The target was the curli production assembly/transport component CsgE from Hymenobacter.

Target sequence: MPPAKLEEALRLMLRADSASQHAGAESAGLVLDQALSKPGHDFYDLFYNSFEAPPGSNDFTVLVGERPGRGNSSLVVLTVNDQELIETPLPTRLDQMEELVAQAVEIAQGFLVEAQNVSRQLESGRRTPLEVY

Starting nanobody binder, numbered sequentially along the chain: QVQLVESGGGLVQAGGSLRLSCAASGFTVSEHSMYWYRQAPGKEREWVAAIFASDGATRYADSVKGRFTISRDNAKNTVYLQMNSLKPEDTAVYYCNVFIFDADDDVNNYWGQGTQVTVSA

The two are predicted to dock like this:
């Protein structure tokens, strides 16, 4: 059974239990593969298998994409909630890819923790103006 | 040999400004995406800002947007982090970072030694 299918089944079960509440924190987000090349899909698979949404995170999107680099190279692009956080040459050697994936996971998880803190402040502080990025 | 050396940290009062520098050697800063991170005592390292190689686009963590600006000076091979309107919550060691992959090299992820920023109330 593919891991993605098992994870989808788990998400459906958790959402079915939520009747009067916010969406289930552990399954509310999406991790999407928009890579084009085999190394890009390999990056996504490694990222997906390593990534754990921070507790309390919901309604997030993580997107793994590819962009043309200089010359004929490809760049992997990691986007979290429509904000590009990483753009880096796509490694093809496994040990290099694993190192970049570990950093990408750290960045995505840290960014989602920060997004939680901002959301919590808005809820507790009524309406606080946020600076535009 | 790739090396990153941060400088410009120090003690500053809340509301003040600092500019951090990351002097790079062994590679050309305009050819690689460069990142700033920070780590406060007892907390996990957090991403702060990025400048992308492909188009020079900049990205920021939500907590620093509008206050911090990442930039680079290609002639000096240096990346900067201009930090304005500093808050006590910005107190941390700041690190610059680059990921460079090379089939012949076992080290790909490079960090500087860090520079301490302390913001007093």
């Amino acid at each position: 059974m593919p891991p993605a299918k098992l994870e989808e089944a788990l998400r459906l079960m958790l959402r079915a239990d939520s009747a009067s509440q916010h969406a289930g924190a552990e399954s509310a987000g999406l991790v999407l593969d928009q890579a084009l090349s085999k190394p890009g899909h390999d990056f996504y698979d490694l990222f997906y298998n390593s990534f754990e949404a921070p507790p309390g995170s919901n309604d997030f999107t993580v997107l793994v994409g590819e962009r043309p680099g200089r010359g004929n190279s490809s760049l992997v692009v990691l986007t979290v909630n429509d904000q590009e956080l990483i753009e880096t040459p796509l490694p093809t050697r496994l040990d290099q890819m694993e190192e970049l994936v570990a950093q990408a996971v750290e960045i995505a998880q840290g960014f989602l923790v920060e997004a939680q803190n901002v959301s919590r402040q808005l809820e507790s502080g009524r309406r606080t103006p946020l600076e535009v990025y | 040999q790739v090396q990153l050396v941060e400088s410009g940290g120090g003690l500053v009062q809340a509301g003040g400004s600092l500019r951090l520098s990351c002097a790079a050697s062994g590679f050309t800063v305009s050819e690689h995406s460069m990142y700033w991170y920070r780590q406060a005592p007892g907390k996990e390292r957090e991403w702060v800002a990025a400048i992308f190689a492909s188009d020079g686009a900049t990205r920021y963590a939500d907590s620093v947007k509008g206050r911090f600006t990442i930039s680079r000076d290609n002639a000096k091979n240096t990346v900067y982090l201009q930090m304005n309107s500093l808050k006590p919550e910005d107190t941390a060691v700041y690190y610059c970072n680059v990921f460079i992959f090379d089939a012949d090299d076992d080290v790909n992820n490079y960090w500087g030694q860090g520079t301490q920023v302390t913001v007093s109330a």

All structures and effects described here were predicted by computation, and none was tested experimentally.

## Glu31 to Ser

Binder Glu31, in CDR1, had no stable contact with the target and was mutated to Ser. Following this mutation, the complex showed better predicted binding than the starting design, and the variant became the reference. Ser31 made no stable contact either, but the binder shifted. Its Phe99 gained packing on target Gln103 and its Phe101 on target Ser73, while its Tyr37 and Trp47 each lost a hydrophobic contact. Any benefit was probably indirect.

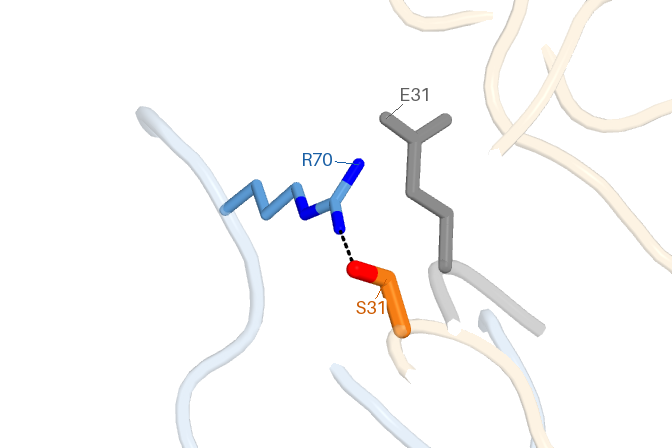
Glu31 to Ser with target Arg70, showing the old side chain in gray, the new one in orange and the target residue in blue. Each close-up shows one of several predicted models, with close polar atoms joined by dashes; some don't hold up in repeat predictions, and the text doesn't count them.

## Val107 to Arg

Binder Val107, in CDR3, packed against target Pro89, Leu90 and Pro91 and was mutated to Arg. Relative to the reference, this made the predicted interaction weaker, and the mutation was dropped. Arg107 found no lasting partner, the binder moved, and its Asn108 lost a hydrogen bond to target Arg93. A long, charged side chain probably suited this nonpolar patch less well than a compact hydrophobic one.

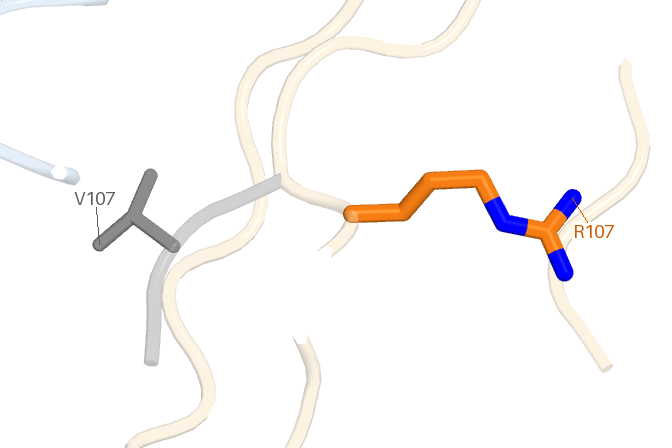
Val107 to Arg, with the old binder laid onto the new pose and no target residue near enough to draw.

## Asn109 to Arg

Binder Asn109, in CDR3, was mutated to Arg. It had hydrogen-bonded to Glu99 and Gln103 of a target helix and, through its backbone, to target Gln96. Modeling suggested that the binder lost much of its affinity, so the reference was kept. Arg109 only packed against target Glu99, forming no salt bridge, and binder Trp111 lost contact with target Gln103. The short amide apparently provided a hydrogen-bonding geometry that a complementary charge could not replace.

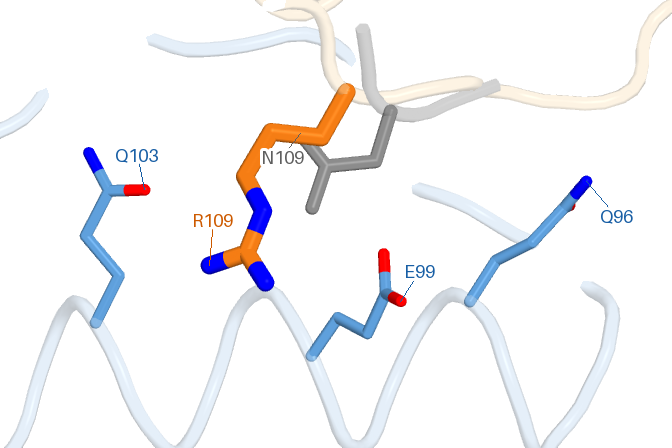
Asn109 to Arg with target Gln96, Glu99 and Gln103.

## Ala53 to His

Binder Ala53, in CDR2, lay in light contact with target Glu87 and was mutated to His. Following the mutation, predicted binding was severely impaired, and the variant was discarded. His53 only grazed target Leu75 and Glu87, and binder Asn108 lost its hydrogen bond to target Arg93. These small changes did not explain the size of the effect.

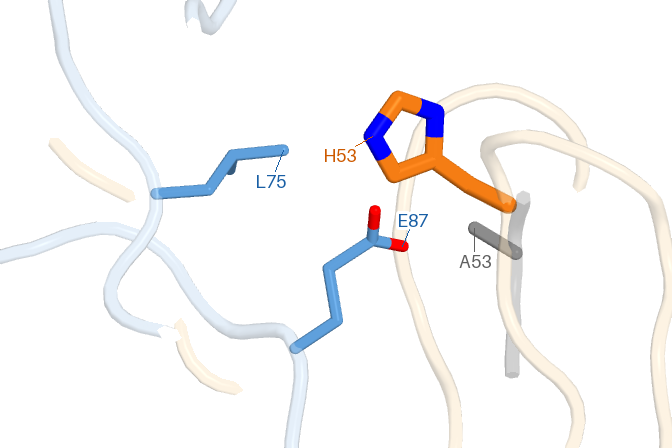
Ala53 to His with target Leu75 and Glu87.

## Ile100 to Val

Binder Ile100, in CDR3, had no persistent target contact and was mutated to Val. Relative to the reference, the predicted interaction became stronger, and this variant became the new reference. Val100 also stayed clear of the target, but binder Asp106 gained hydrogen bonds to target Thr92, including its backbone. The smaller side chain may have let CDR3 settle more favorably against this target loop.

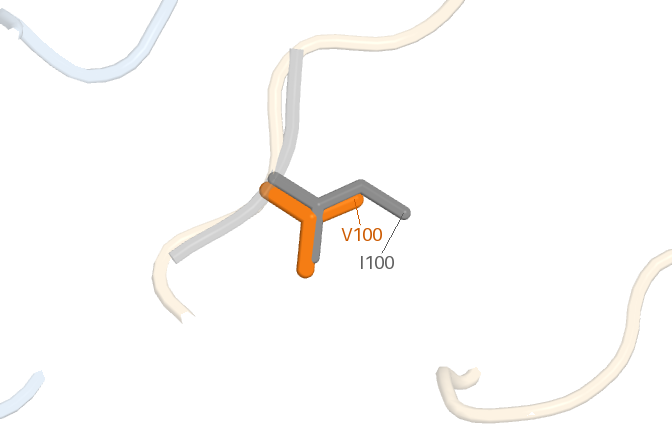
Ile100 to Val, with no target residue near enough to draw.

## Arg59 to Lys and Asn109 to Thr

Binder Arg59, in CDR2, was mutated to Lys, and binder Asn109 to Thr. Arg59 had packed on target Gln83 and hydrogen-bonded to the backbone of target Glu84, while Asn109 bonded to target Gln96, Glu99 and Gln103. Modeling suggested a large loss of affinity, and neither mutation was kept. Lys59 merely brushed the target. Thr109 retained only the backbone hydrogen bond and some packing, and binder Asn97 and Trp111 both lost contact with target Gln103. The disruption resembled that seen with Arg109, although the two mutations could not be separated.

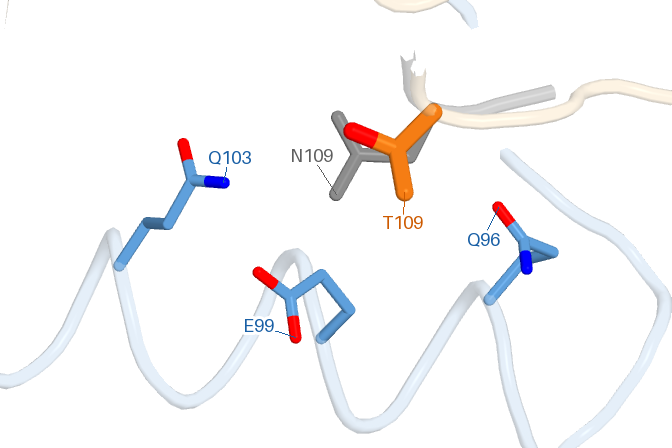
Asn109 to Thr with target Gln96, Glu99 and Gln103.

## Phe99 to Leu

Binder Phe99, in CDR3, packed on target Thr88, Leu100 and Gln103, spanning a strand and a helix, and was mutated to Leu. Following this change, the complex showed greatly impaired binding in the model, and the reference stood. Leu99 touched target Thr88, Pro89 and Leu100 but no longer Gln103. Binder Tyr35 and Arg59 also each lost a hydrogen bond to the strand. The flat phenyl ring probably filled this space in a way that a branched side chain could not.

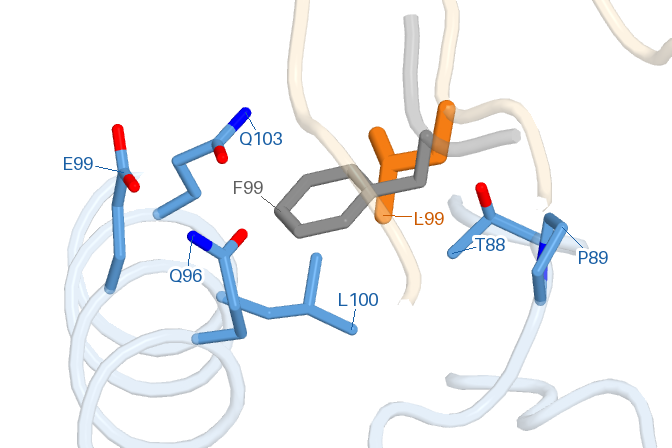
Phe99 to Leu with target Thr88, Pro89, Gln96, Glu99, Leu100 and Gln103.

## Arg59 to Pro and Asn108 to Asp

Binder Arg59, which contacted target Gln83 and Glu84, was mutated to Pro. Binder Asn108, in CDR3, which hydrogen-bonded to target Arg93, was mutated to Asp. Relative to the reference, the pair strengthened the predicted interaction, and both were carried into the new reference. Pro59 packed on target Leu85, Asp108 formed a salt bridge with target Arg93, and binder Phe101 gained contact with target Arg70. Either the nonpolar packing or the charge pairing could have been responsible.

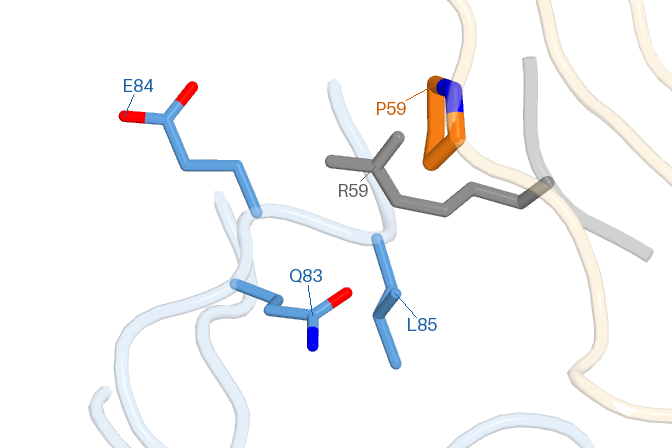
Arg59 to Pro with target Gln83, Glu84 and Leu85.

## Ser54 to Leu and Phe99 to Gly

Binder Ser54, in CDR2, was mutated to Leu, and binder Phe99 to Gly. Ser54 had hydrogen-bonded to target Glu87 through both backbone and side chain, and Phe99 had packed on target Thr88, Leu100 and Gln103. Modeling suggested a steep drop in affinity, and the variant was set aside. The binder could not be placed reliably on the target. Removing a hydroxyl and a phenyl ring probably weakened two anchors at once, but their individual contributions were unknown.

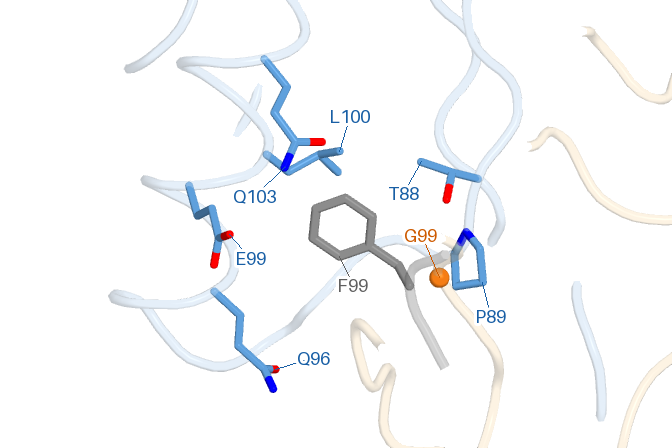
Phe99 to Gly with target Thr88, Pro89, Gln96, Glu99, Leu100 and Gln103.

## Asn97 to His

Binder Asn97, in CDR3, hydrogen-bonded to target Gln103 and was mutated to His. Following the mutation, predicted binding was much poorer, and Asn was retained. His97 preserved the bond, but binder Asn109 lost its hydrogen bond to target Glu99, and binder Trp111 lost its packing on target Gln103. The bulkier ring may have disturbed the neighbors gathered against this helix.

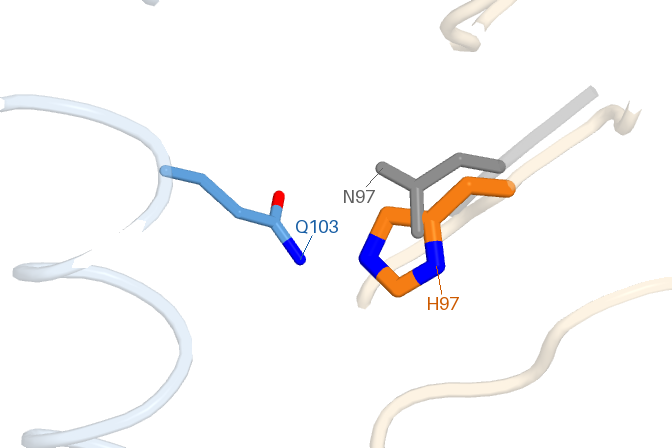
Asn97 to His with target Gln103.

## Ser33 to Asn

Binder Ser33, in CDR1, hydrogen-bonded to both the backbone and side chain of target Glu87 and was mutated to Asn. Relative to the reference, the predicted interaction was far weaker, and the mutation was rejected. No dependable binding arrangement emerged. Although Asn can also donate hydrogen bonds, the position probably had room only for something as small as Ser.

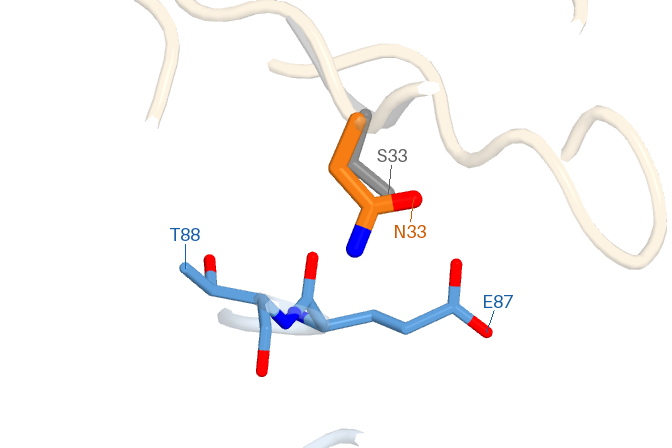
Ser33 to Asn with target Glu87 and Thr88, the variant laid onto the earlier design's pose.

## Phe52 to Leu

Binder Phe52, in CDR2, lay along the target strand from Glu84 to Glu87 and was mutated to Leu. Modeling suggested that the binder lost affinity, so the reference was unchanged. Leu52 covered target Glu84 to Ile86 but not Glu87, and binder Asp106 lost a salt bridge with target Arg93. Some new packing elsewhere evidently did not compensate. The broader aromatic surface probably covered the strand better.

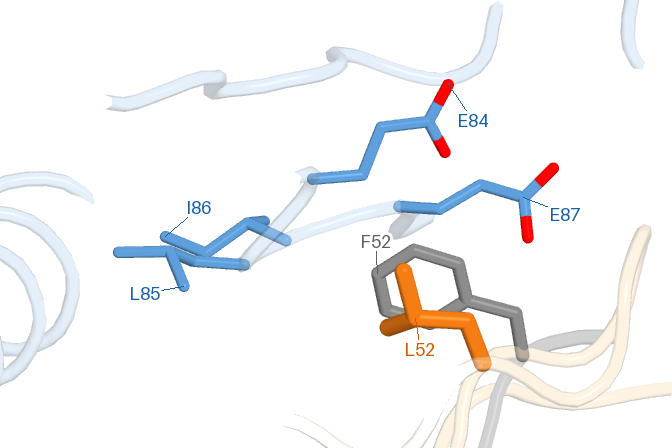
Phe52 to Leu with target Glu84, Leu85, Ile86 and Glu87.

## Phe101 to Leu

Binder Phe101, in CDR3, packed on target Arg70, Ser73 and Pro89 and was mutated to Leu. Following this mutation, predicted binding was essentially unchanged, and the reference was kept. Leu101 reached the same three residues, suggesting that this contact did not require an aromatic ring.

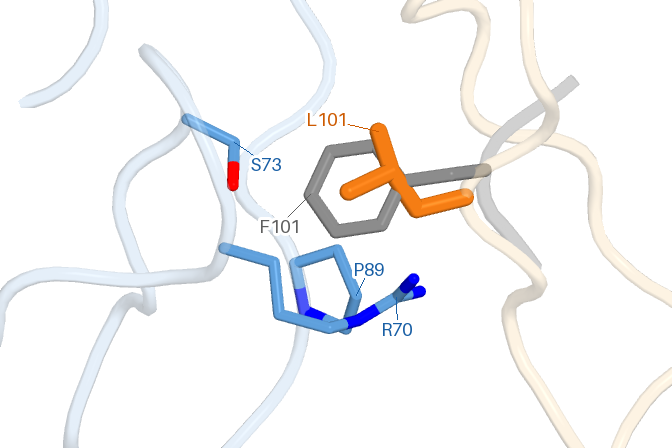
Phe101 to Leu with target Arg70, Ser73 and Pro89.

## Ser33 to Phe and Asn97 to Thr

Binder Ser33, which hydrogen-bonded to target Glu87, was mutated to Phe, and binder Asn97, which hydrogen-bonded to target Gln103, to Thr. Relative to the reference, the predicted interaction was much weaker, and both mutations were dropped. Phe33 packed on target Leu85 to Glu87 without hydrogen bonding, and Thr97 scarcely reached target Gln103. Binder Tyr35 lost its bonds to target Glu87 and Thr88, while binder Tyr37 and Arg45 formed new helix contacts. The lost hydrogen bonds probably outweighed the gains, though neither mutation could be singled out.

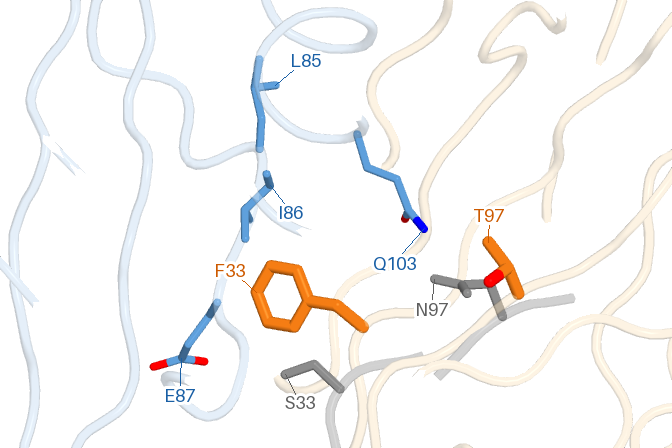
Ser33 to Phe and Asn97 to Thr with target Leu85, Ile86, Glu87 and Gln103.

## Asp108 to Asn

Binder Asp108, which formed a salt bridge with target Arg93, was mutated back to Asn. Modeling suggested that the binder retained its affinity, and the reference kept Asp. Asn108 hydrogen-bonded to target Arg93 and packed on target Gln96, while binder Asp106 lost its own salt bridge to that arginine. The charge at position 108 thus appeared dispensable, implying that Pro59 had supplied most of the earlier paired gain.

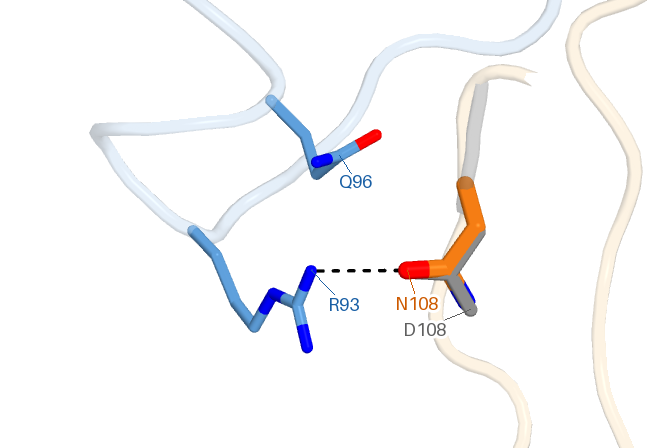
Asp108 to Asn with target Arg93 and Gln96.

## Pro59 to Met

Binder Pro59, which packed on target Leu85, was mutated to Met. Following the mutation, the modeled complex showed sharply impaired binding, and Pro was retained. Met59 touched both Leu85 and Phe111 of the target, but binder Arg45 lost its salt bridge with target Glu106. Additional hydrophobic contact was therefore not enough. The compact, rigid proline may have seated the binder better than a long, flexible side chain.

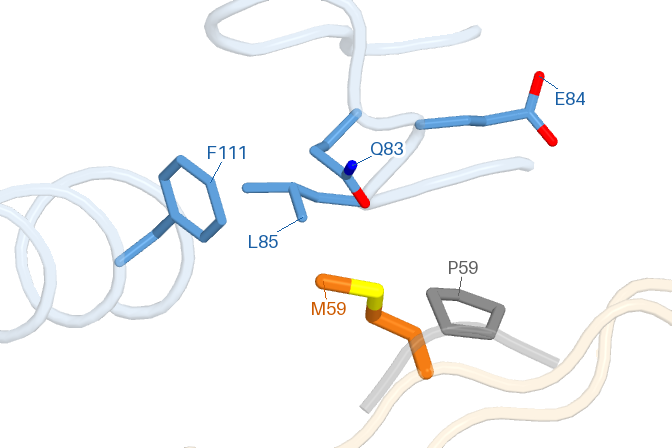
Pro59 to Met with target Gln83, Glu84, Leu85 and Phe111.

## Ser33 to Asp and Phe99 to Trp

Binder Ser33, bonded to target Glu87, was mutated to Asp, and binder Phe99, packed on target Thr88, Leu100 and Gln103, to Trp. Relative to the reference, the predicted interaction was far weaker, and the variant was discarded. The model gave no trustworthy placement of the binder. Asp33 may have been repelled by target Glu87, and Trp99 may have been too large for its site; either could have sufficed.

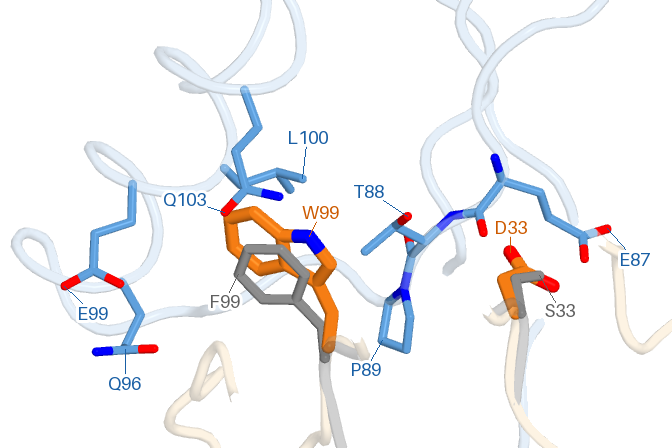
Phe99 to Trp and Ser33 to Asp with target Glu87, Thr88, Pro89, Gln96, Glu99, Leu100 and Gln103, the variant laid onto the earlier design's pose.

## Phe101 to Trp

Binder Phe101, in contact with target Arg70, Ser73 and Pro89, was mutated to Trp. Modeling suggested that affinity stayed about the same, and the reference was not replaced. Trp101 packed on target Gly69, Arg70, Leu75 and Pro89 and hydrogen-bonded to target Ser73. As with Leu, the site appeared to accept a differently sized hydrophobic residue without rewarding it.

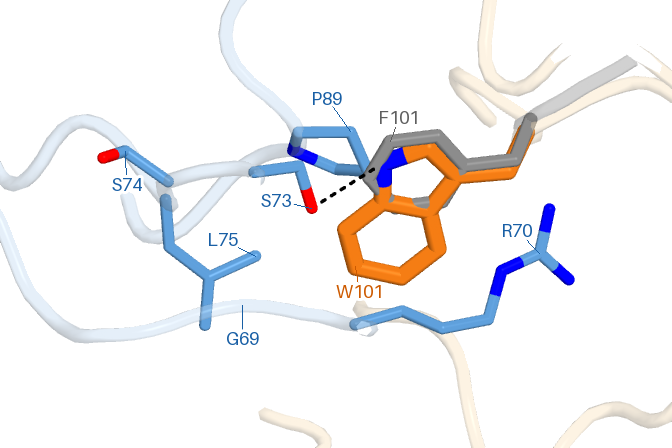
Phe101 to Trp with target Gly69, Arg70, Ser73, Ser74, Leu75 and Pro89.

## Final design and target preferences

The best design carried Glu31 to Ser, Arg59 to Pro, Ile100 to Val and Asn108 to Asp. Its interface was modeled with confidence, and its predicted binding was far better than that of the starting design.

Final sequence: QVQLVESGGGLVQAGGSLRLSCAASGFTVSSHSMYWYRQAPGKEREWVAAIFASDGATPYADSVKGRFTISRDNAKNTVYLQMNSLKPEDTAVYYCNVFVFDADDDVDNYWGQGTQVTVSA

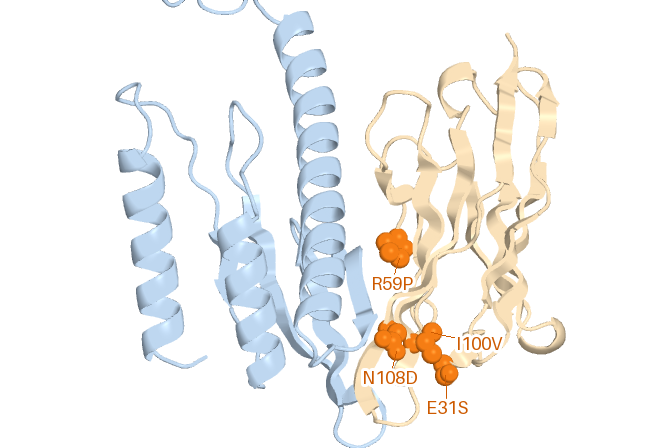
The whole final complex, with the target in pale blue, the binder in pale orange and side chains that differ from the start as orange spheres.

The predictions favored a binder that gripped both a strand and a helix of CsgE. Along the strand, they favored small hydroxyl groups at binder positions 33 and 54 to bond with target Glu87, supported by binder Tyr35, with a small Ala53, an aromatic Phe52 and a compact Pro59 against target Leu85. On the helix, they favored the short amides of binder Asn97 and Asn109 around target Glu99 and Gln103, with binder Tyr37 and Trp111 alongside and binder Arg45 paired with target Glu106. Binder Phe99 bridged the two elements, and binder Val107 suited the target's Pro89 and Pro91.

Binder position 101 tolerated Leu, Phe or Trp, and position 108 either Asn or Asp. Smaller residues at positions 31 and 100 helped without stable target contact. The predictions argued against added bulk at binder positions 33, 53 and 97, long flexible side chains at 59, Arg at 107 or 109, and loss of the phenyl rings at 52 and 99.